The target was serine proteinase inhibitor IA-1 from Pleurotus.

Target sequence: SAGKFIVIFKNDVSEDKIRETKDEVIAEGGTITNEYNMPGMKGFAGELTPQSLTKFQGLQGDLIDSIEEDGIVTTQ

Starting minibinder sequence: MLREELRRRLRNLLRKVRQPGLTLSEVRALWREFIRDVKEQYGFDNPELDREAEAVVEYIRENEGGLTPEIIDYIAVGMRTWGLKVIRFLAQ

Predicted complex (target, then binder):
Amino acid sequence: SAGKFIVIFKNDVSEDKIRETKDEVIAEGGTITNEYNMPGMKGFAGELTPQSLTKFQGLQGDLIDSIEEDGIVTTQ
Amino acid sequence: MLREELRRRLRNLLRKVRQPGLTLSEVRALWREFIRDVKEQYGFDNPELDREAEAVVEYIRENEGGLTPEIIDYIAVGMRTWGLKVIRFLAQ
Repeated sequence: SAGKFIVIFKNDVSEDKIRETKDEVIAEGGTITNEYNMPGMKGFAGELTPQSLTKFQGLQGDLIDSIEEDGIVTTQ
Repeated sequence: MLREELRRRLRNLLRKVRQPGLTLSEVRALWREFIRDVKEQYGFDNPELDREAEAVVEYIRENEGGLTPEIIDYIAVGMRTWGLKVIRFLAQ
């Protein structure tokens, strides 16, 4: 029921908020599988429950710069 | 049109980067070629995006010791993130 996603935060989002967000993913039943931190790429990859995914999709354009399903953007 | 073509080119790049047997030098060359081709084809000038493209180059240099799945994943996500940002920039 959880799918794999890559979540990238807007450049201005604090490290505290990023950590808080990752903690929420875990508390909601997901996992964090990779973490990213370079200029223009602060975020994580993880398994998101439908609840977490819906929440983050609602934050796209605000807290979230992009959210993409891992491997799905490039499906044939 | 432009969005779909650039997305297709990005997908092809990411597929190549994930193929076994590549060196980090080859990955860096594929990336620089992609950046050059995109900038020539679409003609944009965006200093922030330029800096972010170079951040991927610097990550590759910092990790010349080997191609682990974790390093390749990190590089690929960086390339994808940049490509998606360019797509949004050009759509304005």

All structures and outcomes below were computed rather than measured, and reflect a model's assessment of the interface.

Design 1 carried the binder edit E52D, which left predicted binding essentially unchanged. In helix 3, E52 had hydrogen-bonded to target N11 and rested against target loop residues P39 and G40. The shorter aspartate lost the bond and only grazed the loop, while binder L14 gained contact with target V73. The bond therefore appeared dispensable. The starting sequence remained the working design.

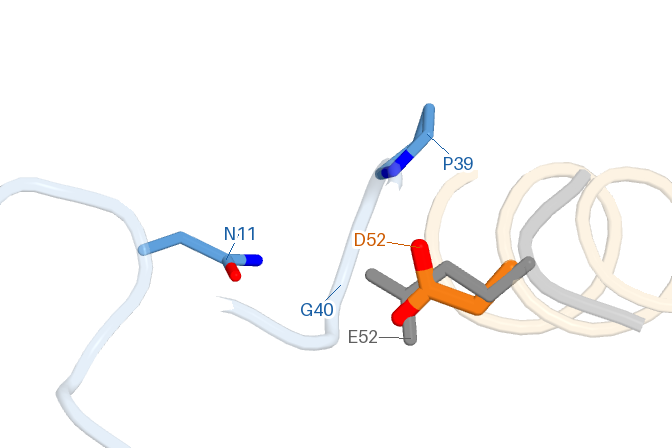
E52D beside target N11, P39 and G40, with the old side chain in gray, the new one in orange and target residues in blue. Each close-up shows one of several predicted models, with close polar atoms joined by dashes; a bond that most other predictions lack is treated as absent in the text.

Design 2, E52Y, had lower predicted affinity than the working design. Tyrosine gave up the bond to target N11 and lay against target M38, G40 and M41. Binder A55 lost target P39, although binder R88 gained a backbone hydrogen bond to target D65. Since aspartate had been tolerated, the bulk of the ring was a likelier cause than the missing bond.

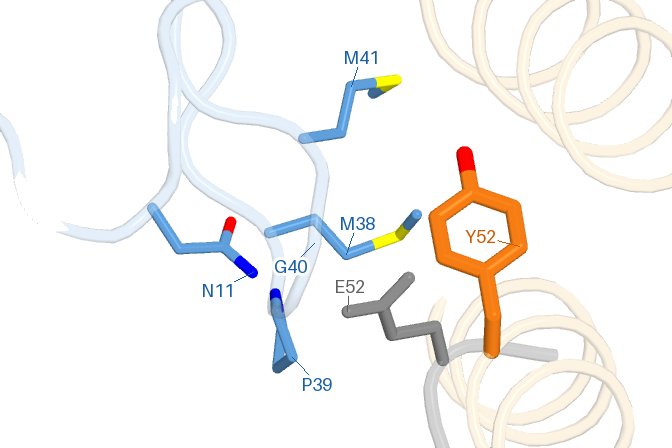
E52Y with target N11, M38, P39, G40 and M41.

In design 3, E52D+Y74E, predicted binding was greatly reduced. Y74, in helix 4, had covered target Y36, M38 and M41 and hydrogen-bonded to the backbone of target N37. Glutamate retained backbone bonding and contact with target Y36 but no longer packed against either methionine, which instead met binder D52 and Y59. As E52D alone was neutral, the penalty probably came from replacing an aromatic ring with a charge on this nonpolar patch.

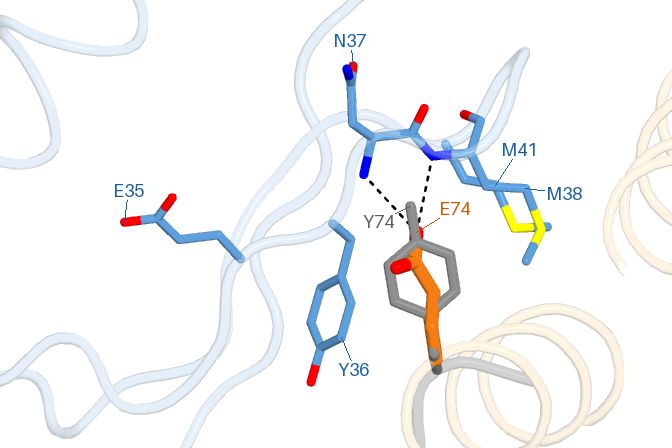
Y74E with target E35, Y36, N37, M38 and M41.

Design 4 introduced T81Q and was disfavored by the calculation. T81, in helix 4, had sat against target I8. Glutamine kept that contact and reached target M41, but binder E52 lost its bond to target N11 and binder R80 parted from target V73. A longer polar side chain may have fitted poorly among these hydrophobic residues.

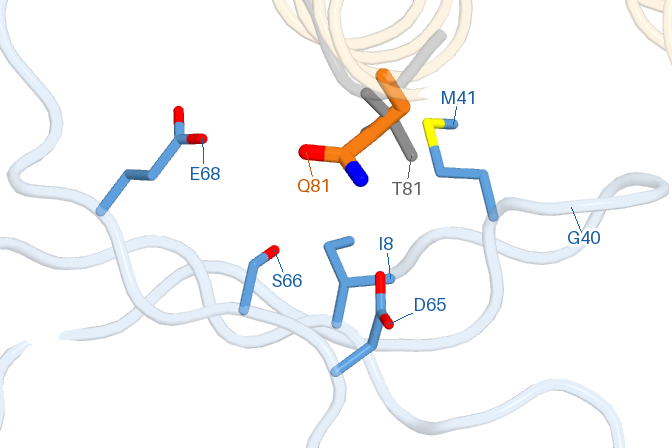
T81Q with target I8, M41 and neighboring residues.

For design 5, E52Q+T81A, predicted affinity was lower. Q52 retained only target G40, and A81 touched target M41 in place of I8. Binder Y59 replaced V56 against target M38, and binder R80 lost target V73. The edits were not separated, although both substitutions at binder position 81 were consistent with a preference for threonine's intermediate size.

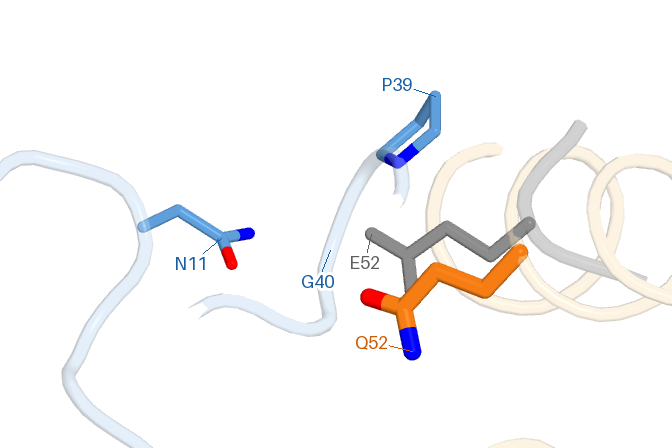
E52Q with target N11, P39 and G40.

Design 6 combined A55T+R80I, and predicted binding was sharply reduced. A55, in helix 3, had touched target P39, while R80, in helix 4, had lain against target V73 and formed a salt bridge with target E68. The variant could not be placed reliably on the target, so its contacts were unknown and neither edit could be singled out.

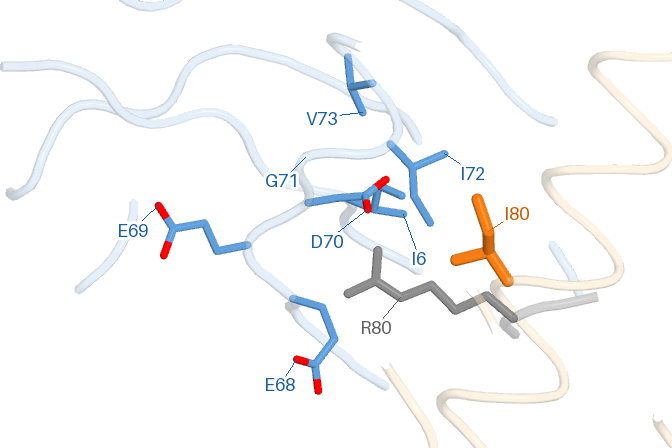
R80I with target I6 and the segment from E68 to V73.

Design 7, V77Y, was strongly disfavored by the calculation. V77, in helix 4, had nestled among target I6, Y36 and M41. No dependable bound arrangement emerged for the variant, plausibly because a hydrophobic site fitted to valine had no room for a tyrosine ring.

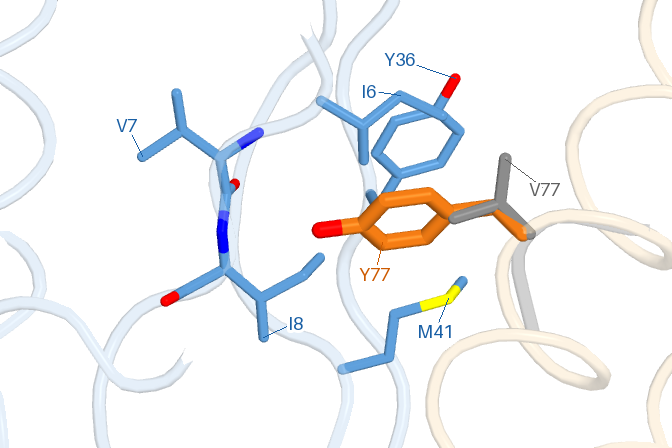
V77Y laid onto the earlier design's pose, with target I6, V7, I8, Y36 and M41.

With Q19K+A76K, design 8 had higher predicted affinity. Neither binder position 19, in a loop, nor 76, in helix 4, made persistent contact with the target before or after the change. Both edits added positive charge, but the contacts did not explain the gain. The two lysines were carried forward in the new working design.

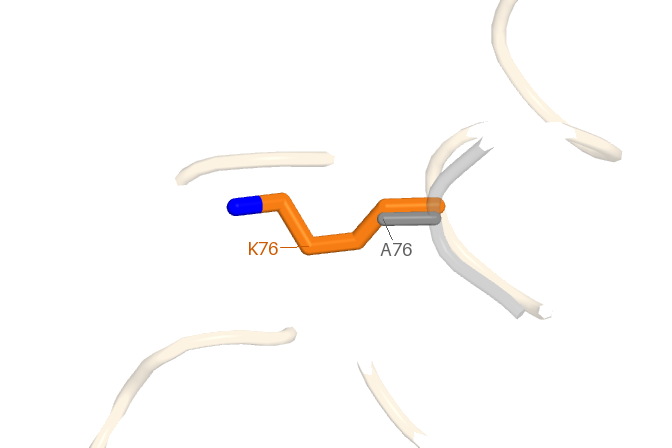
A76K, with no target residue near enough to be drawn.

Design 9 added D73H+R80L, and predicted binding was improved. In helix 4, H73 preserved the aspartate's hydrogen bond to target Y36 and also packed against that residue. R80 had only brushed target I6 in the working design, whereas L80 lay against target E68, I72 and V73. Binder R7 now formed a salt bridge with target E68, and binder K76 engaged target V73 through packing and a backbone hydrogen bond. Fuller coverage of aromatic and aliphatic surface probably helped, and the pair entered the working design.

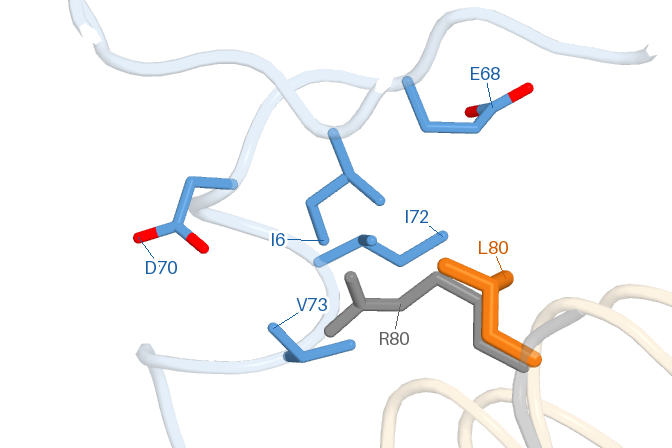
R80L with target I6, E68, D70, I72 and V73.

Design 10, R51G+K76L, showed no appreciable change in predicted affinity. Binder position 51, in helix 3, had no lasting target contact in either form. L76 still touched target V73 but could not supply lysine's hydrogen bond to its backbone, while binder R88 gained a backbone bond to target D65. The lysine's bond thus seemed either minor or compensated. Neither edit was kept.

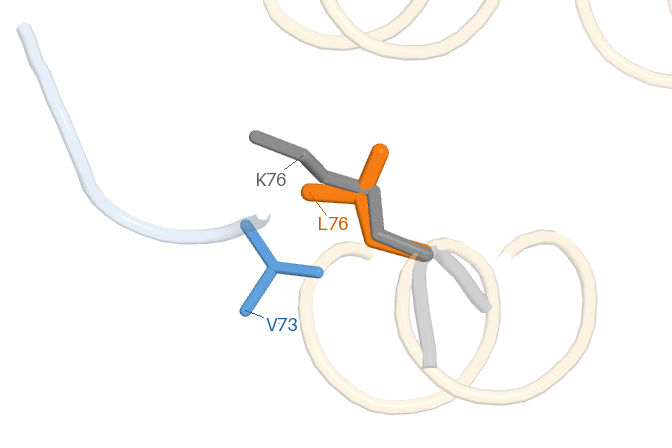
K76L with target V73.

In design 11, K85R, predicted binding was about the same. K85, in helix 4, had hydrogen-bonded to target N11 and the backbone of target G40. Arginine exchanged these bonds for a salt bridge with target D65. Binder Y59 also gained target M38, and binder R88 bonded to the backbone of target D65. One set of polar interactions apparently substituted for another, and the working design retained lysine.

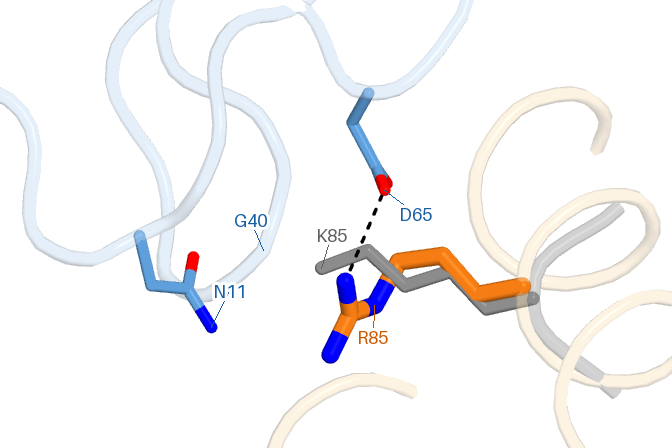
K85R with target N11, G40 and D65.

Design 12 introduced S25D and was favored by the calculation. The site lay in helix 2, where neither residue steadily touched the target. Elsewhere, binder R11 reached target I72, binder H73 met target N34 and binder R88 bonded to the backbone of target D65, while binder E52 lost target P39. Any effect was presumably indirect, through charge or helix positioning. D25 became part of the working design.

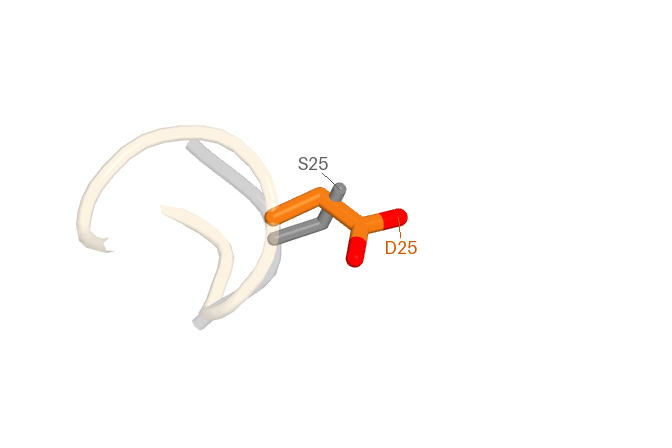
S25D, with no target residue near enough to be drawn.

For design 13, V77I, predicted affinity was much lower. Isoleucine touched the same target residues as valine, namely I6, Y36, M41 and V73. However, binder L14 and L80 both lost target I72, and L80 also lost target E68. The extra methylene may have wedged helix 4 away from the neighboring surface, in keeping with the tight fit suggested by V77Y.

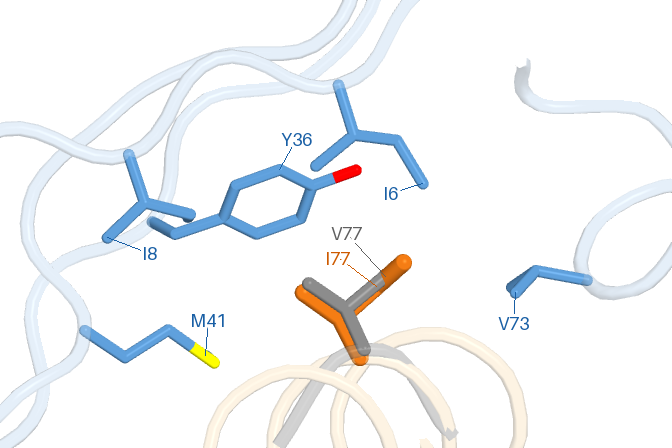
V77I with target I6, I8, Y36, M41 and V73.

Design 14 carried R15P+R18P, which reduced predicted binding. These helix 1 arginines had held the target's C terminus, with R15 hydrogen-bonded to the backbone of target Q76 and R18 lying along target T75 and Q76. Of these contacts, only that between P18 and target T75 survived, although binder K85 gained packing against target G40. Lost reach and proline's tendency to disrupt helices could both have contributed.

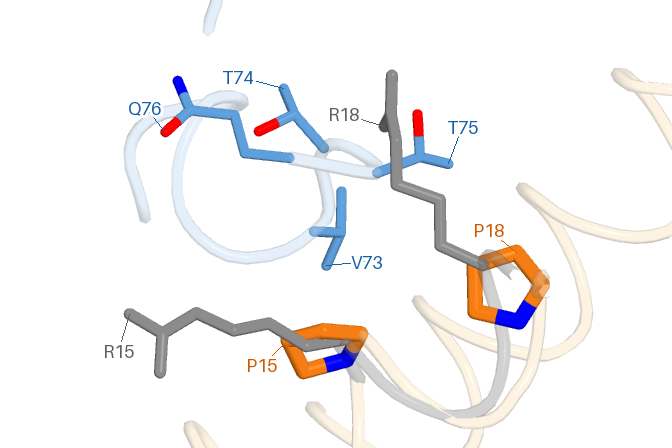
R15P+R18P with target V73, T74, T75 and Q76.

Design 15, Y74H, was disfavored by the calculation. Histidine stayed against target Y36 and bonded to the backbone of target E35 instead of N37, but lost target M38 and M41. Like glutamate at this position, the smaller, more polar ring kept a backbone bond while giving up the methionines, suggesting that tyrosine's nonpolar coverage was what mattered.

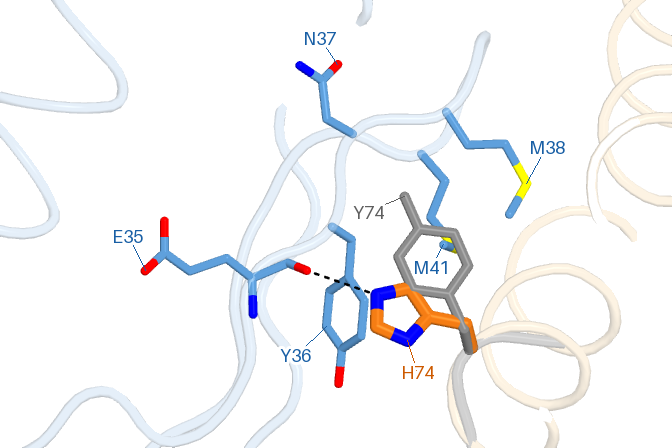
Y74H with target E35, Y36, N37, M38 and M41.

With R15L+V77A, design 16 had lower predicted affinity. L15 released target Q76, and A77 kept target Y36 and M41 but fell short of I6 and V73. Binder R88 also lost its packing and backbone bond with target D65, and new contacts from binder E52, V56 and H73 evidently did not compensate. Alanine may have underfilled the hydrophobic site, but its effect could not be separated from that of R15L.

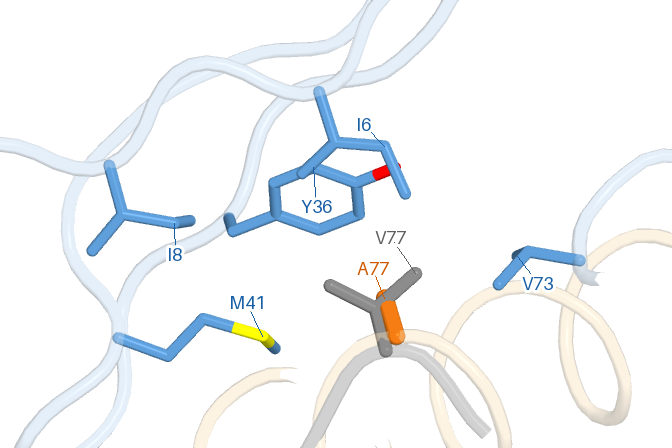
V77A with target I6, I8, Y36, M41 and V73.

In design 17, Y59V+R88L, predicted binding was greatly reduced. V59, in helix 3, still touched target M38. In helix 4, R88 had held target D65 through packing, a salt bridge and a backbone hydrogen bond, whereas leucine scarcely reached it. Binder A55 also lost target M38, and binder H73 lost target N34. Removal of the charge pair was a plausible cause, although neither edit was tested alone.

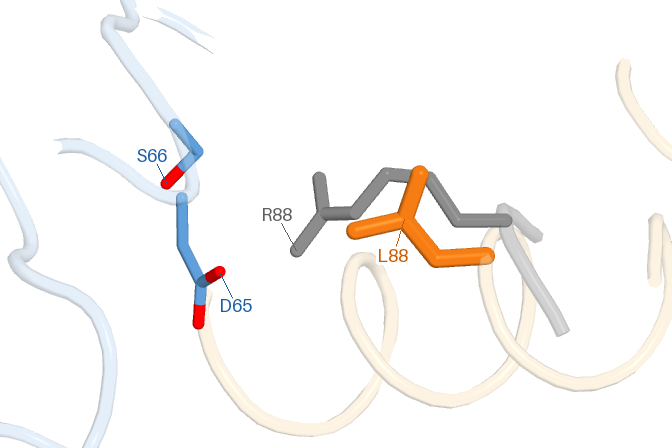
R88L with target D65 and S66.

Design 18, H73D+K76A, restored two starting residues and was strongly disfavored by the calculation. D73 hydrogen-bonded to target N34 and Y36 but lacked histidine's packing and brought a negative charge close to target D70. A76 no longer engaged target V73, which also lost binder V77, and target I72 lost binder R11 and L80. Repulsion and diminished packing may have acted together.

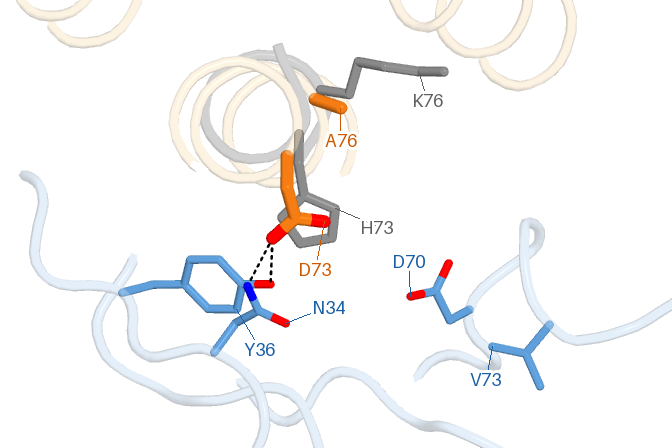
H73D+K76A with target N34, Y36, D70 and V73.

Design 19 made the reversion L80R, and predicted affinity was lower. Arginine retained target E68, I72 and V73 and added target I6, but formed no salt bridge. Binder R11 and L14 lost target I72 and binder H73 lost target N34, while binder V56 gained target M38. This single edit supported leucine in this background, perhaps because the longer, charged side chain disturbed the surrounding fit.

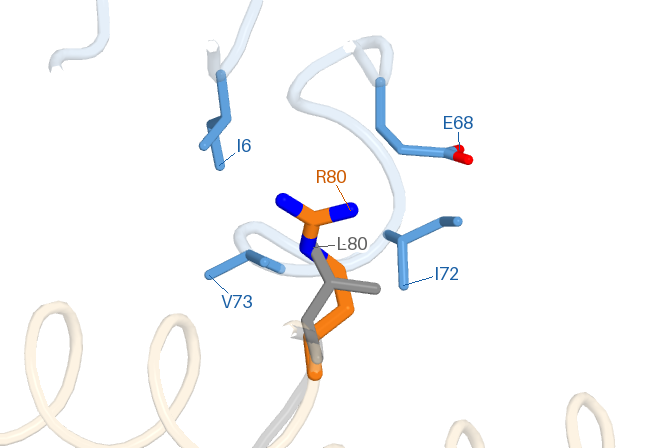
L80R with target I6, E68, I72 and V73.

The best design overall was design 12, which carried Q19K+S25D+D73H+A76K+R80L. Its predicted affinity was much higher than that of the starting sequence, and its interface was modelled with confidence.

Final sequence: MLREELRRRLRNLLRKVRKPGLTLDEVRALWREFIRDVKEQYGFDNPELDREAEAVVEYIRENEGGLTPEIIHYIKVGMLTWGLKVIRFLAQ

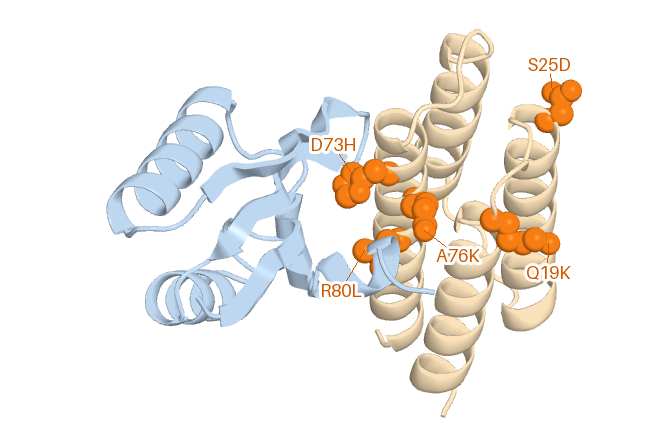
The final complex, with the target in pale blue, the binder in pale orange and side chains that differ from the start as orange spheres.

The predictions favored a binder whose helix 4 fitted closely against the target's nonpolar surface. This called for a large aromatic Y74 over target Y36, M38 and M41, a compact V77 among target I6, Y36, M41 and V73, a small T81 against target I8 and M41, and an aliphatic L80 beside target I72 and V73. Around this core, the calculations favored H73 against target N34 and Y36, a basic R88 opposite target D65, and helix 1 arginines along the target's C terminus, although that evidence came from paired edits. Binder D25 was favored without touching the target, and binder positions 52, 76 and 85 tolerated aspartate, leucine and arginine, respectively.

The changes to avoid, according to the predictions, were enlarging binder position 77 even slightly, placing a smaller polar or acidic residue at 74, and introducing tyrosine at 52, glutamine at 81 or arginine at 80. Paired edits also cautioned against an acidic residue near target D70, loss of the charged partner of target D65, and prolines in helix 1.